The binder covered a surface of the DUF3006 domain-containing protein made of two parts: a set of strands, where aliphatic side chains lay among acidic ones, and a helical stretch near the C-terminus bearing alanine, arginine, phenylalanine and leucine. The binder was a 115-residue nanobody (VHH).

Target sequence: MLPDGTYTAIVDRIEDGIATLEVDTEDGLSALDIETAELPAEAQTADVVLEITVTDSALADVTPEPEETADRASEAQRRFDRLSKRPPQDDDT

Starting nanobody sequence: QVQLQESGGGLVQAGGSLRLSCAVSGISISRYFFYWYRQAPGKQRELVAIINPEGRTHYADSAKGRFTISRDNTKNTVYLQMDNLKPEDTAVYYCNAVRLIFDYWGQGTQVTVSS

Modelled complex:
């Protein structure tokens, strides 16, 4: 059970109308299952970063974070691309 | 709670092979990028190999042709096969798992290559 507060989470997976959120807490990773229909339409897929609010042991609000989603995805991709991009080396001199 | 545990390191003679494992608990690895890093004494940590969630791989020049990163999602484990090892490969090897806001590290496993 999550204390009242605001948390960062991601959509981990969606199965059979249930979305599983992975919530970043001070004590580590927590999971929260909700009805997929409770998510905004743009968050009804895996790998969307969310801000969520818990009030009185209930999920009170869910806000997608599209810029944070893109920023995090871009960083991982940049590491991947850096290793794949070896320009022709003029080291043959 | 998420845990990455490297294993498979040890002492090996030059020209030999080792297979490192990064066993993961607390998450499914299927949507994570995985990285192998290494750090030799007195040197900066360097990126050695990457595998993305779809299984595509890339390698540092120092590893290309000798090392192979792979994943087995059913065993929740990532591997680094290291062939034709050289003394320069001596280092602590770390696995790193990344998915969006989540970024997890193992504690490392020592690889020592004797000439």
């Amino acid at each position: 059970m999550l204390p009242d507060g605001t948390y960062t989470a991601i959509v981990d997976r969606i199965e059979d109308g249930i979305a599983t959120l992975e919530v970043d807490t001070e004590d580590g990773l927590s999971a929260l299952d909700i009805e997929t229909a409770e998510l905004p339409a743009e968050a009804q897929t895996a790998d969307v970063v969310l801000e969520i609010t818990v009030t009185d042991s209930a999920l009170a609000d869910v806000t997608p974070e599209p810029e944070e989603t893109a920023d995090r995805a871009s960083e991982a991709q940049r590491r991947f691309d850096r290793l794949s991009k070896r320009p022709p080396q003029d080291d043959d001199t | 709670q998420v845990q990455l545990q490297e294993s498979g390191g040890g002492l090996v003679q030059a020209g030999g092979s080792l297979r490192l494992s990064c066993a993961v608990s607390g998450i499914s690895i299927s949507r994570y990028f995985f990285y192998w890093y290494r750090q030799a004494p007195g040197k900066q940590r360097e990126l050695v190999a990457i595998i993305n969630p779809e299984g595509r791989t890339h390698y540092a020049d120092s590893a290309k042709g000798r090392f192979t990163i792979s994943r087995d999602n059913t065993k929740n484990t990532v591997y680094l096969q290291m062939d034709n090892l050289k003394p320069e490969d001596t280092a602590v090897y770390y696995c790193n798992a990344v998915r969006l806001i989540f970024d997890y590290w193992g504690q490392g496993t020592q690889v020592t290559v004797s000439s």

All structures and binding effects described here were computed and would need experimental confirmation. Residues were numbered sequentially along each chain, not by an antibody scheme. Each variant carried substitutions in the working design, meaning the best nanobody up to that point.

Arg99→Tyr/Asp103→Trp, both in CDR3, gave a binder predicted to be far looser than the starting design. Arg99 had formed salt bridges with target Asp12 and Asp47, hydrogen-bonded to the target backbone at Val11 and Asp12, and rested on target Ile10, while Asp103 had only grazed target Arg79. The variant could not be placed reliably on the target. Losing a positive charge between two carboxylates was a plausible cause, although the added tryptophan may have contributed.

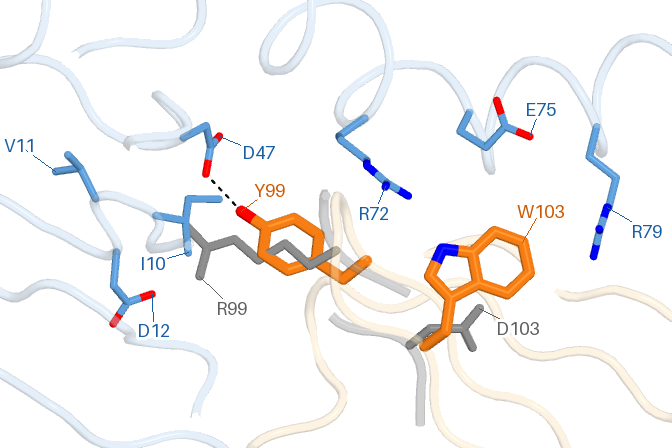
Arg99→Tyr/Asp103→Trp, with old side chains in gray, new ones in orange, and target residues, including Asp12, Asp47 and Arg79, in blue. These views use one predicted model apiece and draw its polar contacts as dashes; only those that persist from model to model count as bonds in the text.

Asn52→Trp/Leu100→Tyr was computed to weaken the interaction greatly. Asn52 in CDR2 had lain against target Phe80, and Leu100 in CDR3 had sat among target Ile10, Asp47, Val49, Arg72 and Ala73, where strands met helix. No dependable model of the complex emerged. Both replacements were larger, so crowding at either site could have been responsible.

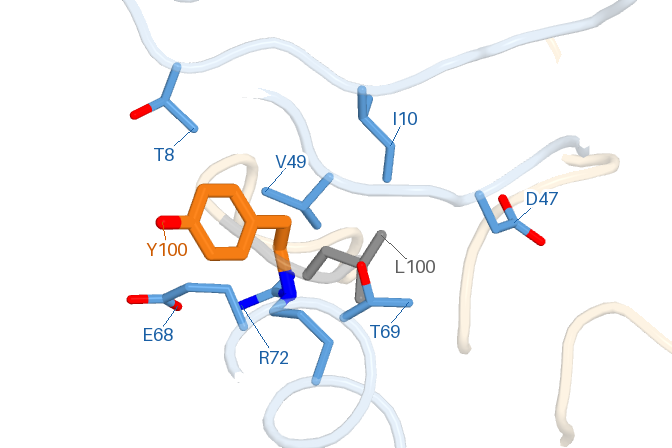
Leu100→Tyr with target Ile10, Asp47, Val49 and Arg72.

The Phe33→Trp variant, altered in CDR1, looked like a better binder in the predictions and became the working design. Trp33 kept the contacts of phenylalanine with target Ala76 and Phe80 and also reached target Gln77, suggesting that the broader indole ring covered more of the helix. Elsewhere, binder Arg99 gained a salt bridge with target Glu22.

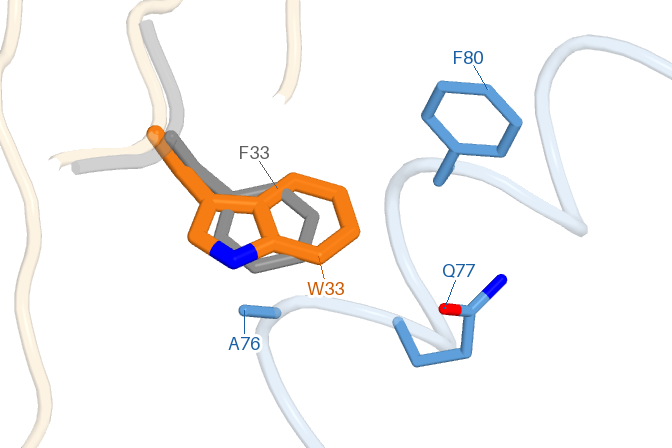
Phe33→Trp with target Ala76, Gln77 and Phe80.

With Thr57→Ile/Phe102→Ile, the nanobody was expected to bind worse. Position 57 in CDR2 stayed at the fringe of target Phe80. In CDR3, Phe102 had spanned target Ile10, Glu22, Asp24 and Leu29, whereas isoleucine reached only Ile10 and Leu29. Binder Tyr104 came to rest on target Leu29, and Arg99 lost its bridge to target Glu22. Reduced coverage of the strands seemed the likelier cause, though neither substitution was tested alone.

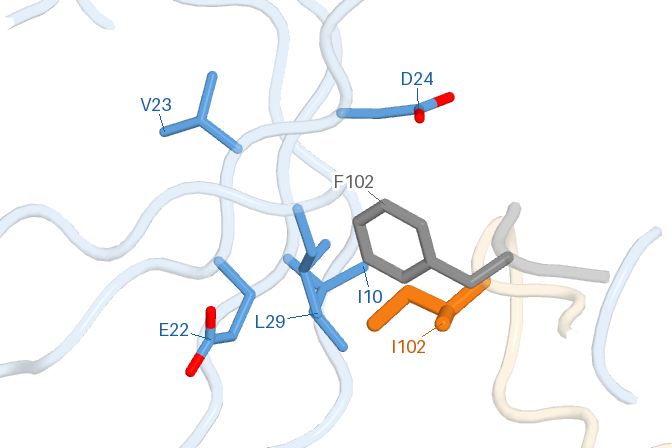
Phe102→Ile with target Ile10, Glu22, Asp24 and Leu29.

Tyr59→Glu, when placed in the working design, left predicted binding about where it was and was not retained. Both side chains at this CDR2 position merely brushed target Leu83, and binder Asn52 lost contact with target Phe80 at no evident cost. The site was probably too peripheral for a new charge to matter.

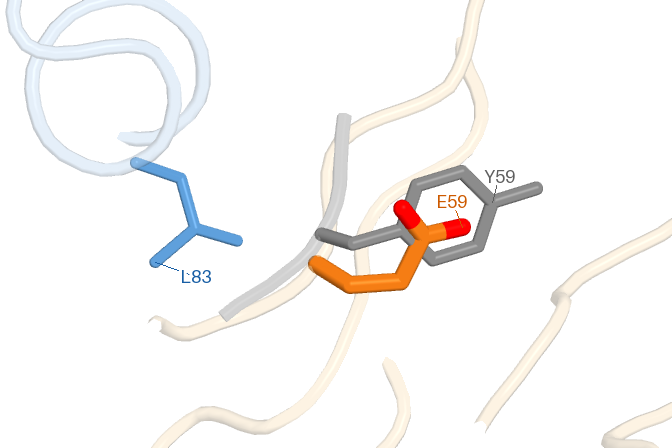
Tyr59→Glu with target Leu83.

For Tyr32→Met in CDR1, the computed outcome was a looser binder. Tyrosine had made only marginal contact with target Glu22, and methionine held no persistent contact with the target. Binder Ile27 gained packing against target Leu29, but Arg99 lost its salt bridge to target Glu22. Tyr32 may therefore have acted indirectly, by supporting the binding loops.

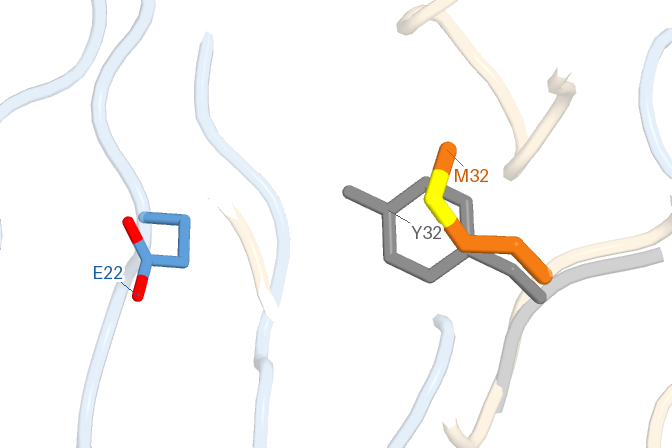
Tyr32→Met with target Glu22.

Tyr32→Thr weakened the modelled interaction severely. Threonine likewise had no lasting target contact, and the bridge from binder Arg99 to target Glu22 again disappeared. Binder Arg31 and Asp61 gained salt bridges to target Asp47 and Lys85, respectively, and Arg99 gained packing against target Asp12. These contacts did not explain the size of the loss, but a small, β-branched residue might have replaced the ring's structural support even less well than methionine.

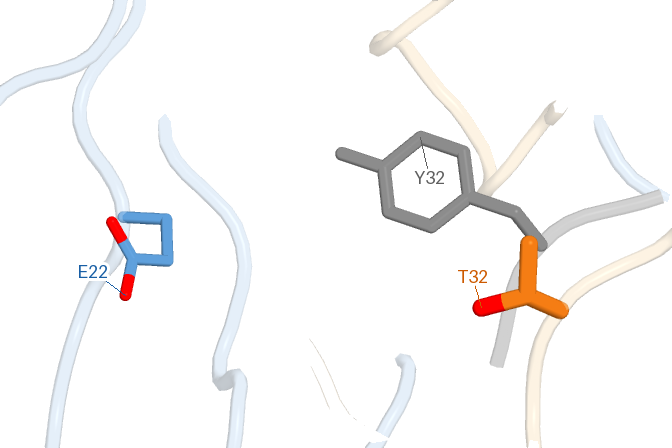
Tyr32→Thr with target Glu22.

The His58→Asn/Leu100→Ala variant appeared, by prediction, a worse binder than the working design. In CDR2, His58 had lain against target Phe80, Leu83 and Ser84; asparagine lost the Ser84 contact but hydrogen-bonded to the Phe80 backbone. Ala100 scarcely reached target Ile10, Asp47 and Arg72 and no longer met Val49, probably leaving a gap where leucine had been. Binder Asn52 and Arg99 also parted from target Phe80 and Glu22, respectively.

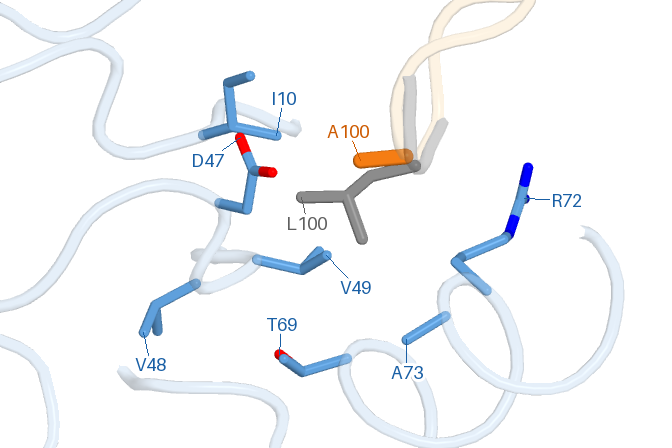
Leu100→Ala with target Ile10, Asp47, Val49 and Arg72.

With Phe102→Pro, the nanobody was predicted to bind far worse. No reliable binding arrangement was found. Proline removed the aromatic ring that had covered target Ile10, Glu22, Asp24 and Leu29, and its constrained backbone, which lacks an amide hydrogen, may also have distorted CDR3.

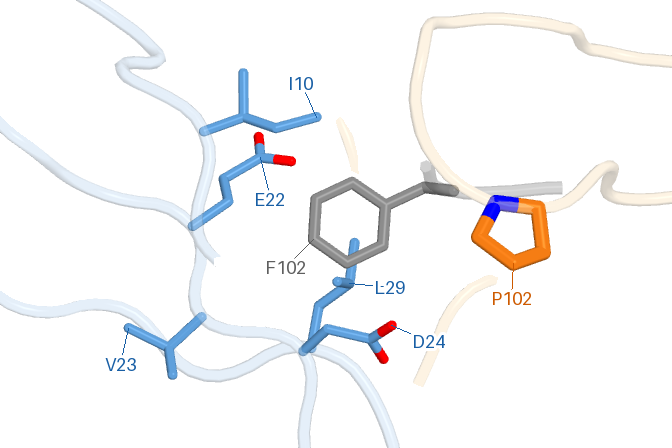
Phe102→Pro with target Ile10, Glu22, Asp24 and Leu29.

Introducing Ile101→Asp into CDR3 caused a large unfavorable shift in computed binding. Isoleucine had packed against target Thr8, Ala9, Ile10 and Val49, and the variant had no well-defined position on the target. A carboxylate would be costly to strip of water on this largely nonpolar strand surface, particularly with acidic target residues nearby.

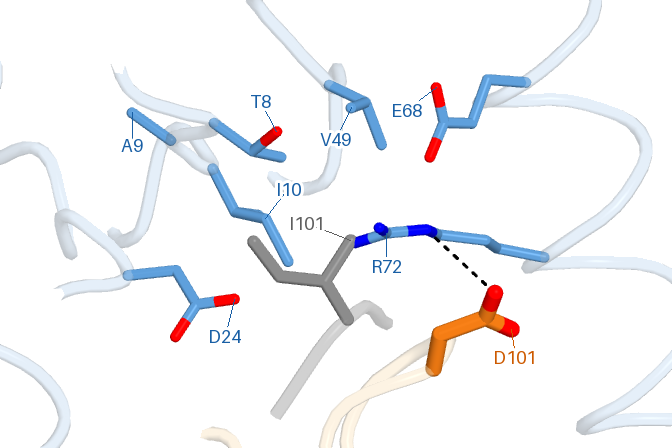
Ile101→Asp with target Thr8, Ala9, Ile10 and Val49.

Trp33→Met yielded a binder predicted to be looser than the working design. Methionine retained target Phe80 but gave up Ala76 and Gln77, consistent with a flexible chain covering the helix less well than a flat ring. Binder Arg56 also lost contact with target Phe80, and a new hydrogen bond from binder Arg31 to the backbone of target Asp12 did not appear to compensate.

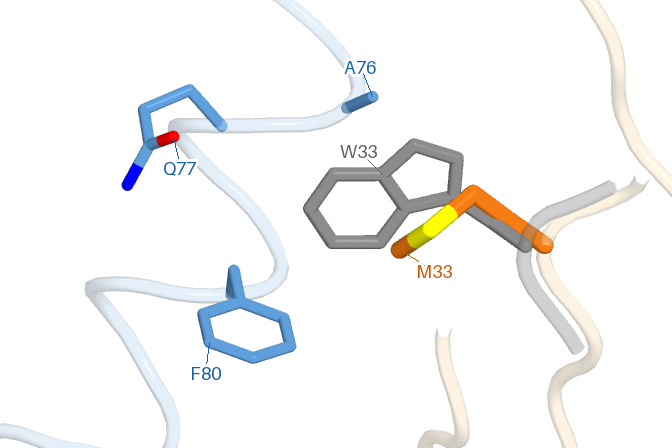
Trp33→Met with target Ala76, Gln77 and Phe80.

The modelled effect of Ile101→Gly was a much weaker interaction. Glycine left no side chain to cover target Thr8, Ala9, Ile10 and Val49, and the complex could not be modelled with confidence. As no charge was introduced, the result pointed to a need for nonpolar bulk here, although extra loop flexibility may have added to the loss.

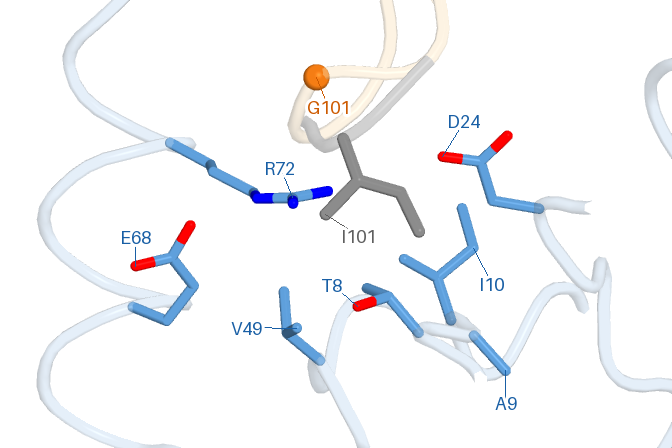
Ile101→Gly with target Thr8, Ala9, Ile10 and Val49.

The variant carrying His58→Asn alone looked like a better binder in the calculations and was carried forward. Asn58 preserved packing against target Phe80, Leu83 and Ser84 and added a hydrogen bond to the Phe80 backbone, which presumably outweighed the loss of contact between binder Asn52 and that residue. This result also implicated Leu100→Ala as the harmful member of the earlier pair.

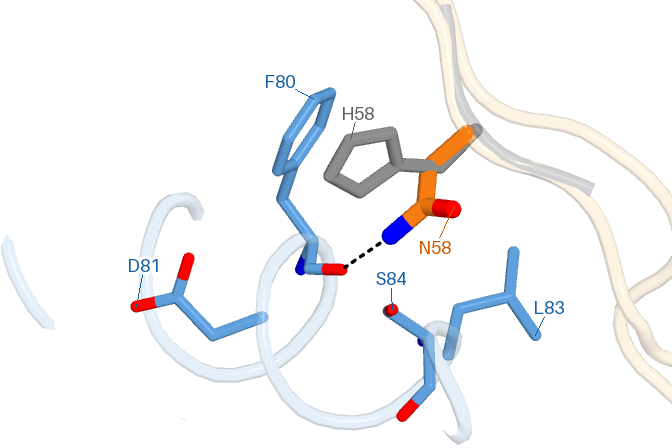
His58→Asn with target Phe80, Leu83 and Ser84.

With Trp33→His/Ile101→Val, the nanobody was expected to bind about the same, and the working design was kept. His33 touched only target Ala76. Val101 held target Thr8 and Val49 but exchanged Ala9 and Ile10 for the helical Glu68 and Arg72. Binder Phe102 picked up target Ala9, binder Gln1 hydrogen-bonded to the backbone of target Asp27, and binder Tyr37 lost a hydrogen bond to target Arg79. Keeping a ring at 33 and a branched aliphatic residue at 101 may have allowed compensating repacking.

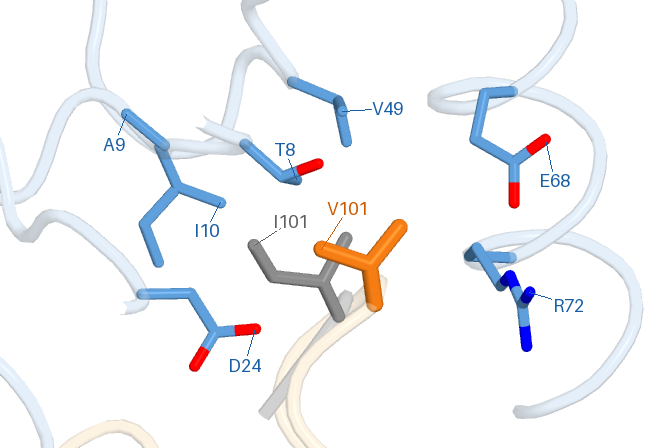
Ile101→Val with target Thr8, Val49, Glu68 and Arg72.

Ile50→Val/Arg99→Leu, when placed in the working design, shifted predicted binding sharply for the worse. In CDR2, Val50 kept target Phe80 and Leu83 but lost Arg79. Leu99 still rested on target Ile10 but lacked arginine's salt bridges to target Asp12 and Asp47 and its hydrogen bond to the Asp12 backbone. Binder Arg31 gained a bridge to target Asp12, and binder Tyr35 a hydrogen bond to the backbone of target Ala76. Loss of the Arg99 network was the likelier cause, though it again came with a second substitution.

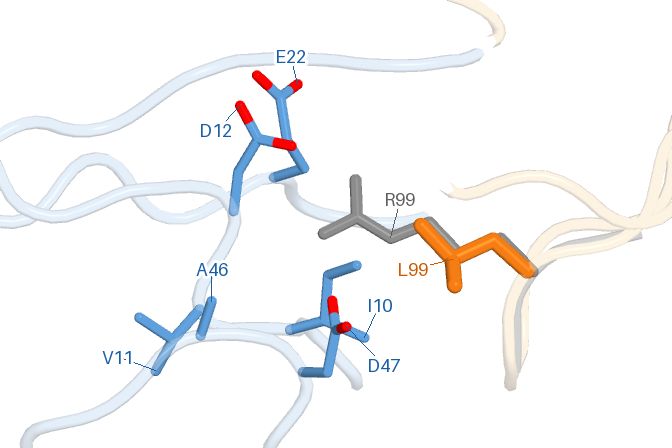
Arg99→Leu with target Ile10, Asp12, Glu22 and Asp47.

Tyr35→Asn/Thr57→Ser gave a binder computed to be tighter, and both substitutions entered the working design. Tyr35 in CDR1 had packed against target Arg79, which asparagine hardly reached, and position 57 stayed in marginal contact with target Phe80. Binder Tyr37 also lost its hydrogen bond to target Arg79. The contacts did not explain the gain, and neither substitution could be credited separately.

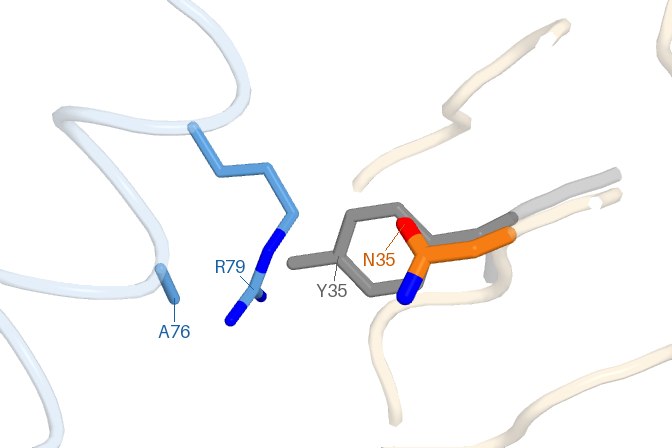
Tyr35→Asn with target Ala76 and Arg79.

Tyr59→Phe left the predicted interaction essentially unchanged and was not adopted. Tyrosine had skimmed target Leu83, and phenylalanine skimmed both Leu83 and Ser84. Like the earlier glutamate, it suggested that this edge position contributed little.

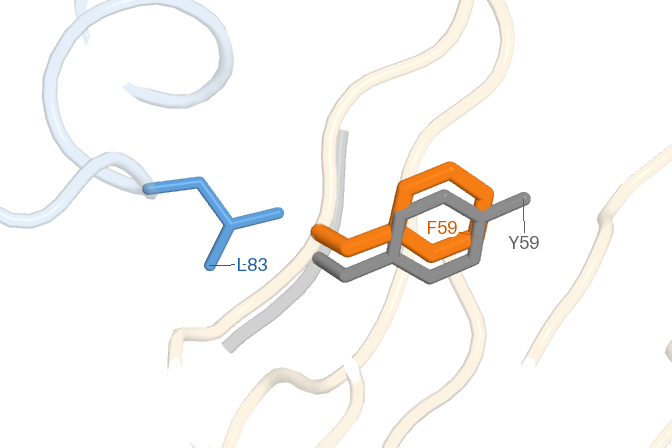
Tyr59→Phe with target Leu83.

The best design overall carried Phe33→Trp/Tyr35→Asn/Thr57→Ser/His58→Asn. It was predicted to bind far better than the starting nanobody, and its interface was modelled with confidence.

Final nanobody sequence: QVQLQESGGGLVQAGGSLRLSCAVSGISISRYWFNWYRQAPGKQRELVAIINPEGRSNYADSAKGRFTISRDNTKNTVYLQMDNLKPEDTAVYYCNAVRLIFDYWGQGTQVTVSS

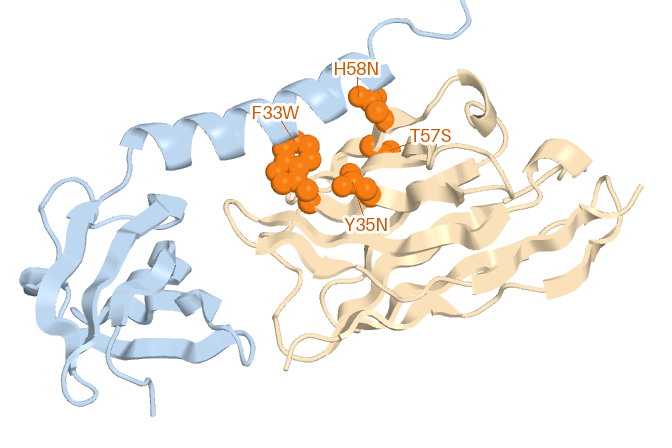
The final complex, with the target in pale blue, the binder in pale orange, and side chains that differ from the start as orange spheres.

On the target's strands, the predictions favored keeping the original CDR3 residues 99 to 102. Arg99 supplied a positive charge to target Asp12, Glu22 and Asp47. Leu100 filled the junction of strands and helix, a branched aliphatic residue at 101 covered target Thr8 and Val49, and the Phe102 ring spanned target Ile10 and Leu29 and their acidic neighbors. On the helix, the predictions favored a ring at binder position 33, with tryptophan preferred to phenylalanine, and asparagine at 58, which in the final model hydrogen-bonded to target Ser84 and the Phe80 backbone. Binder Leu47, Ile50 and Arg56 completed the packing around target Arg79, Phe80 and Leu83. Binder Asn35 and Ser57 were favored as a pair, while position 59 was tolerant.

The predictions disfavored aspartate or glycine at binder position 101, proline at 102, alanine at 100 and methionine at 33. Paired substitutions gave less direct evidence against removing the charge at 99, enlarging 100 or shrinking 102. Both replacements of binder Tyr32 were also disfavored, so sparse contact with the target did not by itself mark a position as free to change.